User: A loop glutamate stands beside a largely nonpolar patch on human Hikeshi, the target of this helical minibinder.

Target sequence: MFGCLVAGRLVQTAAQQVAEDKFVFDLPDYESINHVVVFMLGTIPFPEGMGGSVYFSYPDSNGMPVWQLLGFVTNGKPSAIFKISGLKSGEGSQHPFGAMNIVRTPSVAQIGISVELLDSMAQQTPVGNAAVSSVDSFTQFTQKMLDNFYNFASSFAVSQAQMTPSPSEMFIPANVVLKWYENFQRRLAQNPLFW

Starting binder: SVLYLAEYIRQALEWVQMIYEVAKKRLEQGDVEKALRALQLAYKWAKLALERAQELGLTELIEEAQELIQQIEELMEKIRESQ

A model of the two together, with the target as the first chain:
């Protein structure tokens, strides 16, 4: 099972299968995206001796798709964070998606995952500066996102005396949000891959 | 939580089904080598999905995985007998 996560967006887990061994995620409004997380959940792993080559596709100045090899995910390294904000049109990587009927608008980029033999992947060279981090960096990214959620949710905390008269409104005591936040942080510290 | 795992297993079986259909199309086009490679990928993933469904006791998904595995095995055997 593949996933694709961008900060401030819902996680995507329903990759479009475009060939027997090729999967894609759409990234609308890609110009606003700086980093993308690609991961493989252990529920259904790669077959033995296989892994995933991860590509990024965006339109060049002529509107033609450019594919760039970002890096890899494997059963031994099932997640990676890639920086895409600095990628520009130019010479693309060799890629296996050119024969696919994948048509996208100029404002939509794609993440492509090609399931391949590990030996074949070892012969591929990612574009420079695409791979940013390991699981530890993903944990740090998740921590920043949780801090943002806590700060946002806490801004809606009200005292009993300040409650509105509307009986249909529901309120969350601020300590419940804090308790959830502390519990999630503890679980991440004990097992960064528990999610 | 079991509902999320079941959905992931179902998605993998949908991938296996697509790979199986690709293999059949390649056989119709005479591309036996690429058809066998697709069937081997489908087989490996179907076995992994079956193992996971069995671990979770998901009876419907166990049956679906077993049916796909049987179809894949039958087609691979048919190809080997025709060579």
């Amino acid at each position: 099972m593949f996933g694709c996560l961008v900060a401030g967006r819902l996680v995507q887990t329903a990759a479009q299968q475009v060939a027997e061994d090729k999967f894609v995620f759409d990234l609308p409004d890609y110009e606003s995206i700086n980093h993308v997380v690609v991961f493989m959940l252990g529920t259904i792993p790669f077959p033995e001796g296989m892994g995933g080559s991860v590509y990024f596709s965006y339109p060049d100045s002529n509107g033609m798709p450019v594919w760039q090899l970002l890096g890899f995910v494997t059963n031994g390294k099932p997640s990676a964070i890639f920086k895409i904000s600095g990628l520009k049109s130019g010479e693309g990587s060799q890629h296996p998606f050119g024969a696919m009927n994948i048509v996208r608008t100029p404002s939509v980029a794609q993440i492509g995952i090609s399931v391949e033999l590990l030996d074949s992947m070892a012969q591929q060279t990612p574009v420079g500066n695409a791979a940013v981090s390991s699981v530890d960096s993903f944990t740090q990214f998740t921590q920043k996102m949780l801090d943002n959620f806590y700060n946002f949710a806490s801004s809606f905390a009200v005292s009993q005396a300040q409650m509105t008269p509307s009986p249909s409104e529901m309120f969350i005591p601020a300590n419940v949000v804090l308790k959830w936040y502390e519990n999630f942080q503890r679980r991440l510290a004990q097992n960064p891959l528990f999610w | 939580s079991v509902l999320y795992l079941a959905e992931y297993i179902r998605q993998a079986l949908e991938w296996v089904q697509m790979i199986y259909e690709v293999a059949k199309k390649r056989l119709e086009q005479g591309d036996v080598e690429k058809a066998l490679r697709a069937l081997q990928l489908a087989y490996k993933w179907a076995k992994l999905a079956l193992e996971r469904a069995q671990e979770l006791g998901l009876t419907e998904l166990i049956e679906e995985a077993q049916e796909l595995i049987q179809q894949i095995e039958e087609l691979m055997e048919k190809i080997r007998e025709s060579q």

How are variants compared?

Advisor: Each is set against the baseline, the best design so far. All structures and binding outcomes here are computer predictions, not measurements.

User: What does changing binder valine 22 to histidine do?

Advisor: Val22, on the first helix, only grazes target Glu20. The variant ranks far lower, and the start remains the baseline. No reliable binding arrangement emerges, so crowding by the bulky ring is only a possible explanation.

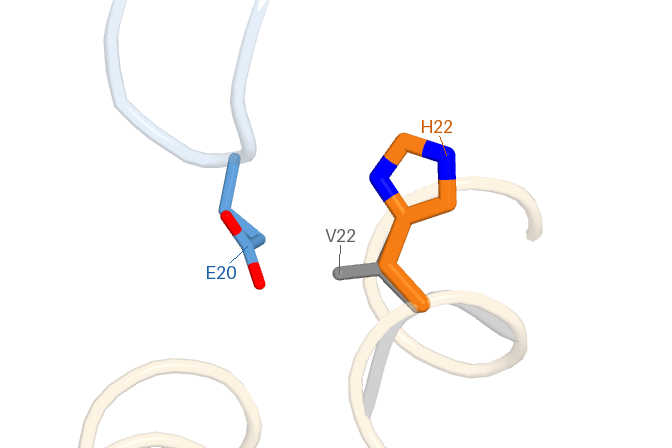
Valine 22 to histidine with target Glu20, the old binder overlaid on the new pose; the old side chain is gray, the new one orange and target residues blue. Here and below, any dashes link polar atoms that lie close in one sampled model; the text follows the consensus of the predictions, so the two can differ.

User: And binder methionine 18 to histidine?

Advisor: Met18, also on the first helix, rests against target strand residues Gln17 and Ala19. The swap is predicted to be harmless but brings no gain, so it is not kept. His18 holds only the Gln17 contact, while binder Gln11 gains a hydrogen bond to the backbone of target Met1, which may compensate.

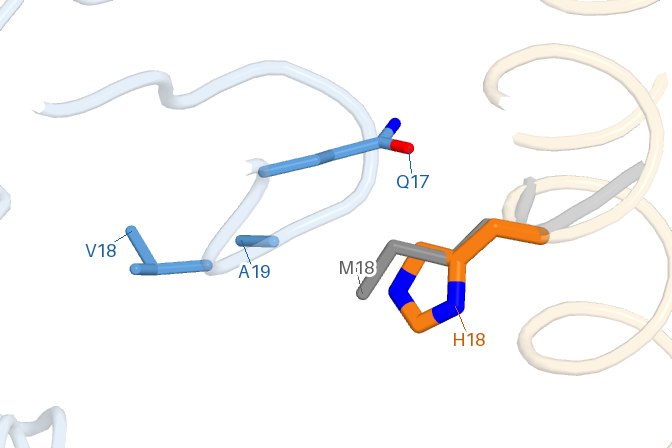
Methionine 18 to histidine, with target Gln17, Val18 and Ala19.

User: What about methionine 18 to glutamine?

Advisor: This replaces the same contacts with target Gln17 and Ala19. Computed binding goes down, and Met18 stays. The binder's placement is uncertain, but a flexible polar amide may cover this strand poorly.

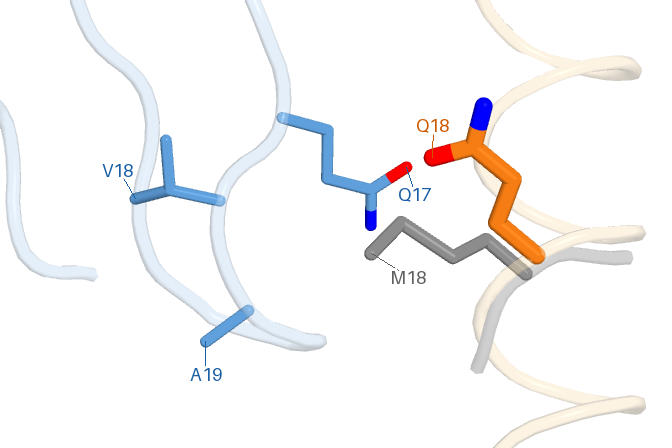
Methionine 18 to glutamine, with target Gln17, Val18 and Ala19.

User: And methionine 18 to tyrosine?

Advisor: A phenol ring replaces the chain lying on target Gln17 and Ala19. This variant outperforms the start in silico and becomes the baseline. Tyr18 touches both residues, and binder Trp45 trades target Phe23 for Ile44. The rigid ring may fit the strand better, though the contacts do not establish why.

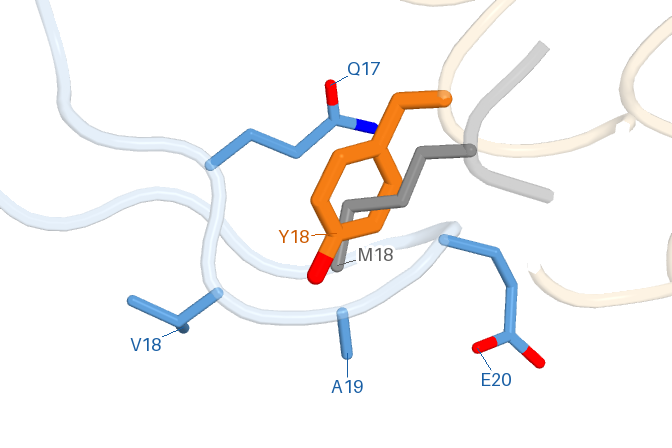
Methionine 18 to tyrosine, with target Gln17, Val18, Ala19 and Glu20.

User: With Tyr18 in the binder, how does valine 22 to histidine fare?

Advisor: Val22 still just brushes target Glu20. The swap is again predicted to be very damaging and is dropped. Once more there is no dependable pose, suggesting that histidine is a poor fit with either neighbor at position 18.

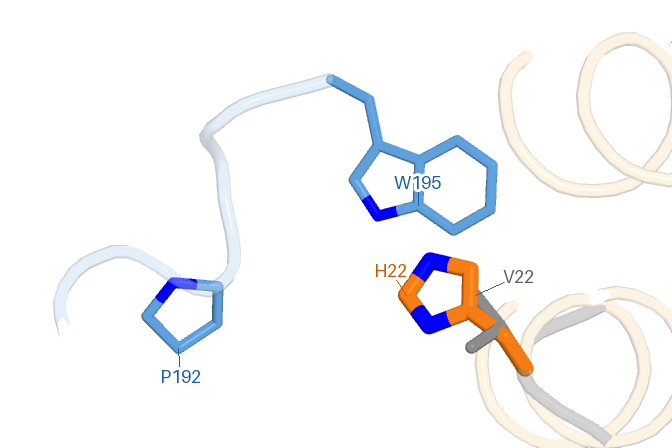
Valine 22 to histidine with target Pro192 and Trp195, the old binder overlaid on the new pose.

User: What about valine 22 to methionine?

Advisor: A longer, flexible chain replaces the valine at the edge of target Glu20. The variant probably underperforms in silico, so the baseline stands. Met22 lies against Glu20, but binder Leu41 loses its contact with that glutamate. Extra bulk here may disturb the surrounding fit.

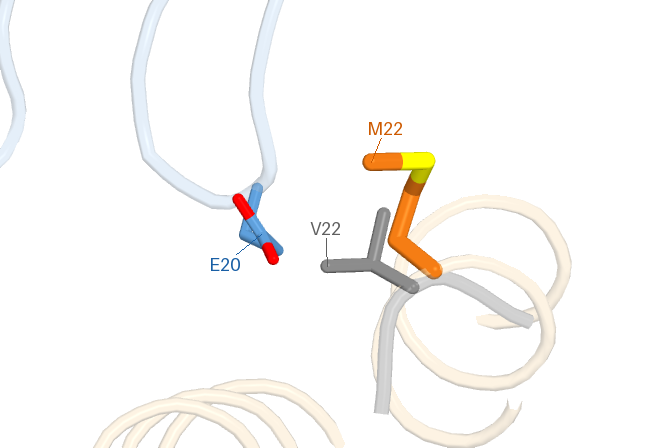
Valine 22 to methionine, with target Glu20.

User: How about binder glutamine 11 to histidine?

Advisor: In the baseline, Gln11 on the first helix touches target Met1 and hydrogen-bonds to the backbone of target Thr13. Computed binding falls sharply, and Gln11 stays. The variant cannot be placed with confidence; perhaps the ring cannot reach the target backbone as the flexible amide does.

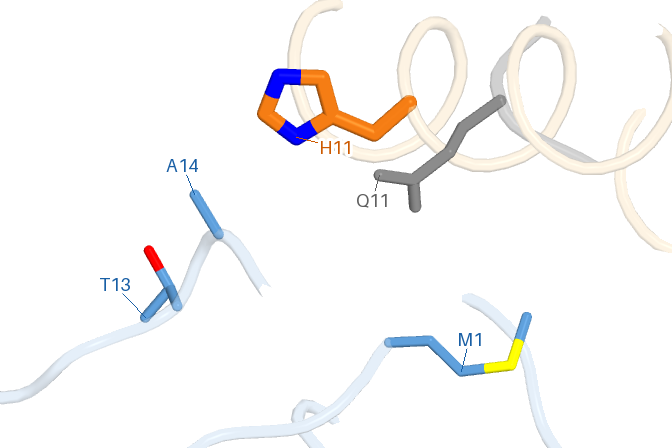
Glutamine 11 to histidine, with target Met1, Thr13 and Ala14.

User: And binder valine 22 to serine?

Advisor: A small polar group replaces the valine that skims target Glu20. The swap is predicted to be advantageous and joins Tyr18 in the baseline. Ser22 sits against Glu20 and hydrogen-bonds to it, while binder Trp45 picks up target Met1 and Phe23 and leaves Ile44. A compact hydroxyl likely suits the carboxylate better than a hydrocarbon does.

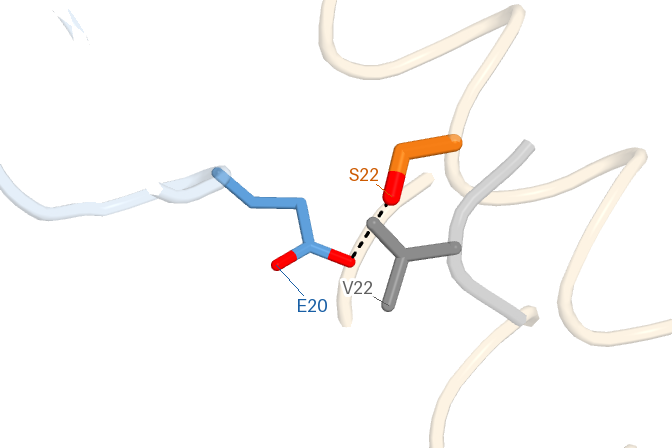
Valine 22 to serine, with target Glu20.

User: What happens with serine 22 to alanine?

Advisor: This removes the hydroxyl bonded to target Glu20. The variant ranks lower, so Ser22 is retained. Ala22 still touches Glu20, but the hydrogen bond is gone and the binder shifts. Small size alone appears not to explain serine's advantage.

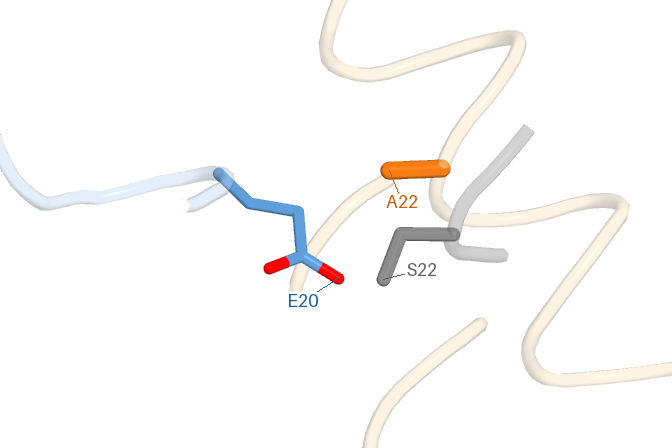
Serine 22 to alanine, with target Glu20.

User: What about binder tryptophan 15 to tyrosine?

Advisor: Trp15, midway along the first helix, contacts target Met1, Phe2, Gln17 and Phe23. Computed binding goes up greatly, making this variant the baseline. Tyr15 gives up Phe2, keeps the others and hydrogen-bonds to the backbone of target Ala15, while its own backbone bonds to Gln17. Binder Trp45 also gains a hydrogen bond to the backbone of target Pro45. The smaller ring plausibly preserves aromatic packing while letting these polar groups meet.

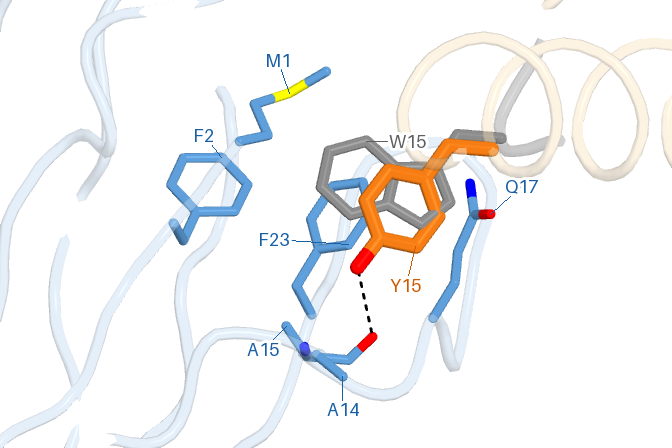
Tryptophan 15 to tyrosine, with target Met1, Phe2, Ala14, Ala15, Gln17 and Phe23.

User: And binder tryptophan 45 to methionine?

Advisor: From the second helix, Trp45 reaches target Met1, Phe23, Pro47 and Val115, besides bonding to the Pro45 backbone. The swap is predicted to be severely harmful, and Trp45 stays. No trustworthy pose results. Methionine has neither the indole's broad face nor its hydrogen-bond donor, and either loss could matter.

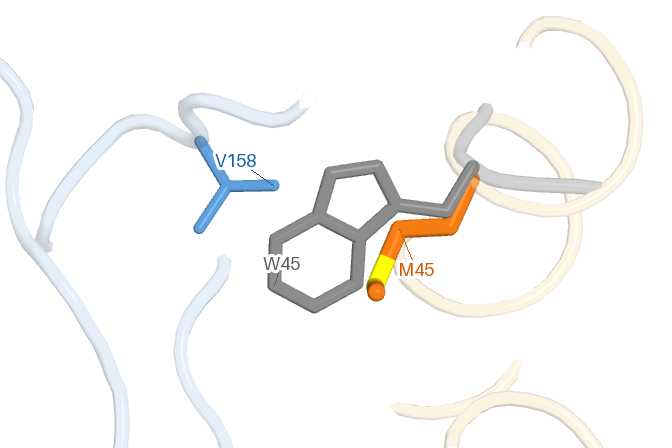
Tryptophan 45 to methionine with target Val158, the old binder overlaid on the new pose.

User: How does binder tyrosine 8 to histidine fare?

Advisor: Tyr8, early in the first helix, leans on target loop residues Leu41 and Thr43. The variant ranks about level with the baseline and is not adopted. His8 keeps both contacts and adds a hydrogen bond to Thr43, while binder Arg52 loses its bond to that residue's backbone. The changes may cancel.

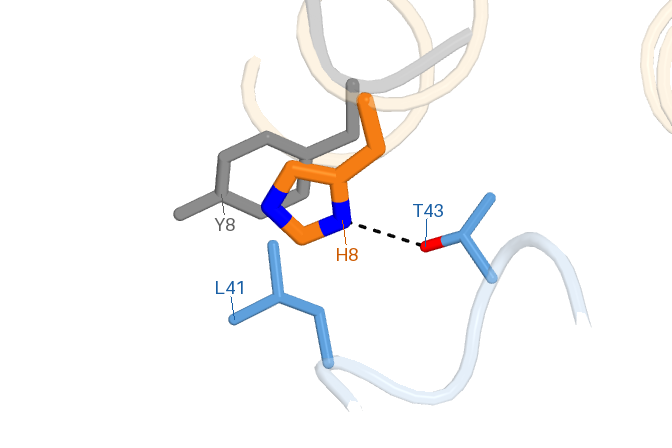
Tyrosine 8 to histidine with target Leu41 and Thr43, the old binder overlaid on the new pose.

User: What about binder tyrosine 18 to valine?

Advisor: Tyr18 covers target Gln17 and Ala19. Computed binding is essentially unchanged, and the baseline keeps tyrosine. Binder Val18 touches only Gln17, while binder Tyr4 gains a contact with target Phe152. The ring seems dispensable in this background, and the contacts leave its earlier advantage unexplained.

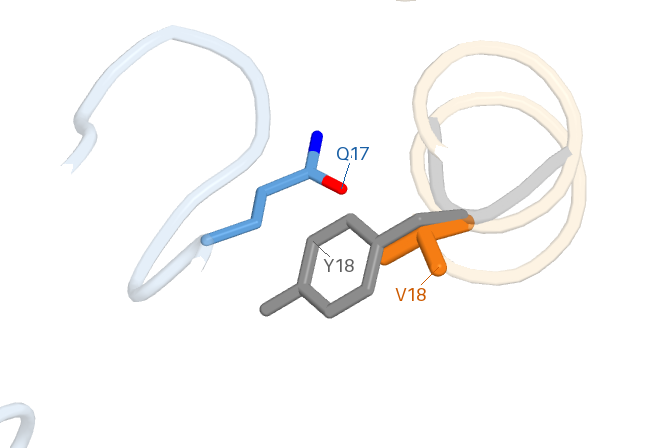
Tyrosine 18 to valine with target Gln17, the old binder overlaid on the new pose.

User: And binder tyrosine 8 to leucine?

Advisor: An aliphatic chain replaces the ring on target Leu41 and Thr43. The swap is predicted to be tolerated, with no gain, so Tyr8 remains. Leu8 keeps both contacts, although binder Arg52 loses its hold on target Thr43 and Ile44. Covering this spot apparently needs no aromatic ring.

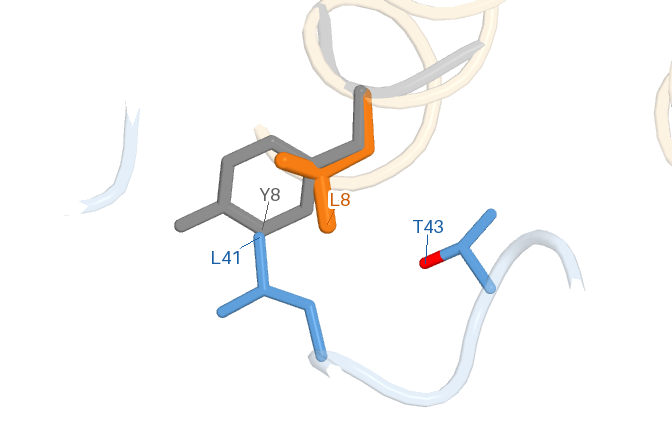
Tyrosine 8 to leucine with target Leu41 and Thr43, the old binder overlaid on the new pose.

User: Which design ranks highest overall?

Advisor: The one combining methionine 18 to tyrosine, valine 22 to serine and tryptophan 15 to tyrosine. It far outperforms the start in silico, and its interface is modelled with confidence.

Final binder: SVLYLAEYIRQALEYVQYIYESAKKRLEQGDVEKALRALQLAYKWAKLALERAQELGLTELIEEAQELIQQIEELMEKIRESQ

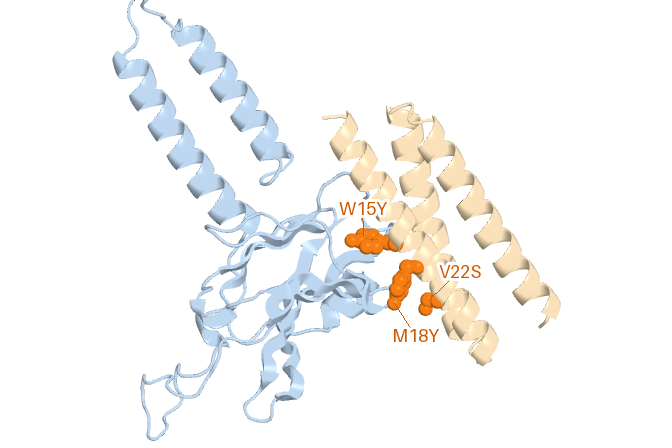
The final complex, with the target pale blue, the binder pale orange and the side chains that differ from the start as orange spheres.

User: What does this target want from a binder?

Advisor: The predictions favor aromatic side chains that both pack around target Met1 and Phe23 and hydrogen-bond to the target backbone: tyrosine at binder position 15 and tryptophan at 45. Opposite target Glu20, they favor a small hydrogen-bond donor, serine, at position 22. Binder Arg26 forms a salt bridge with the same glutamate, though no variant tests it. At position 11, they prefer glutamine, whose amide reaches the target backbone.

Binder positions 8 and 18 look more forgiving. Tyrosine, histidine and leucine rank alike at 8. At 18, tyrosine ranks above methionine, and valine matches tyrosine in the final background.

The predictions argue most strongly against histidine at 11 or 22 and methionine at 45. They also disfavor glutamine at 18, alanine in place of serine at 22 and, less certainly, methionine at 22.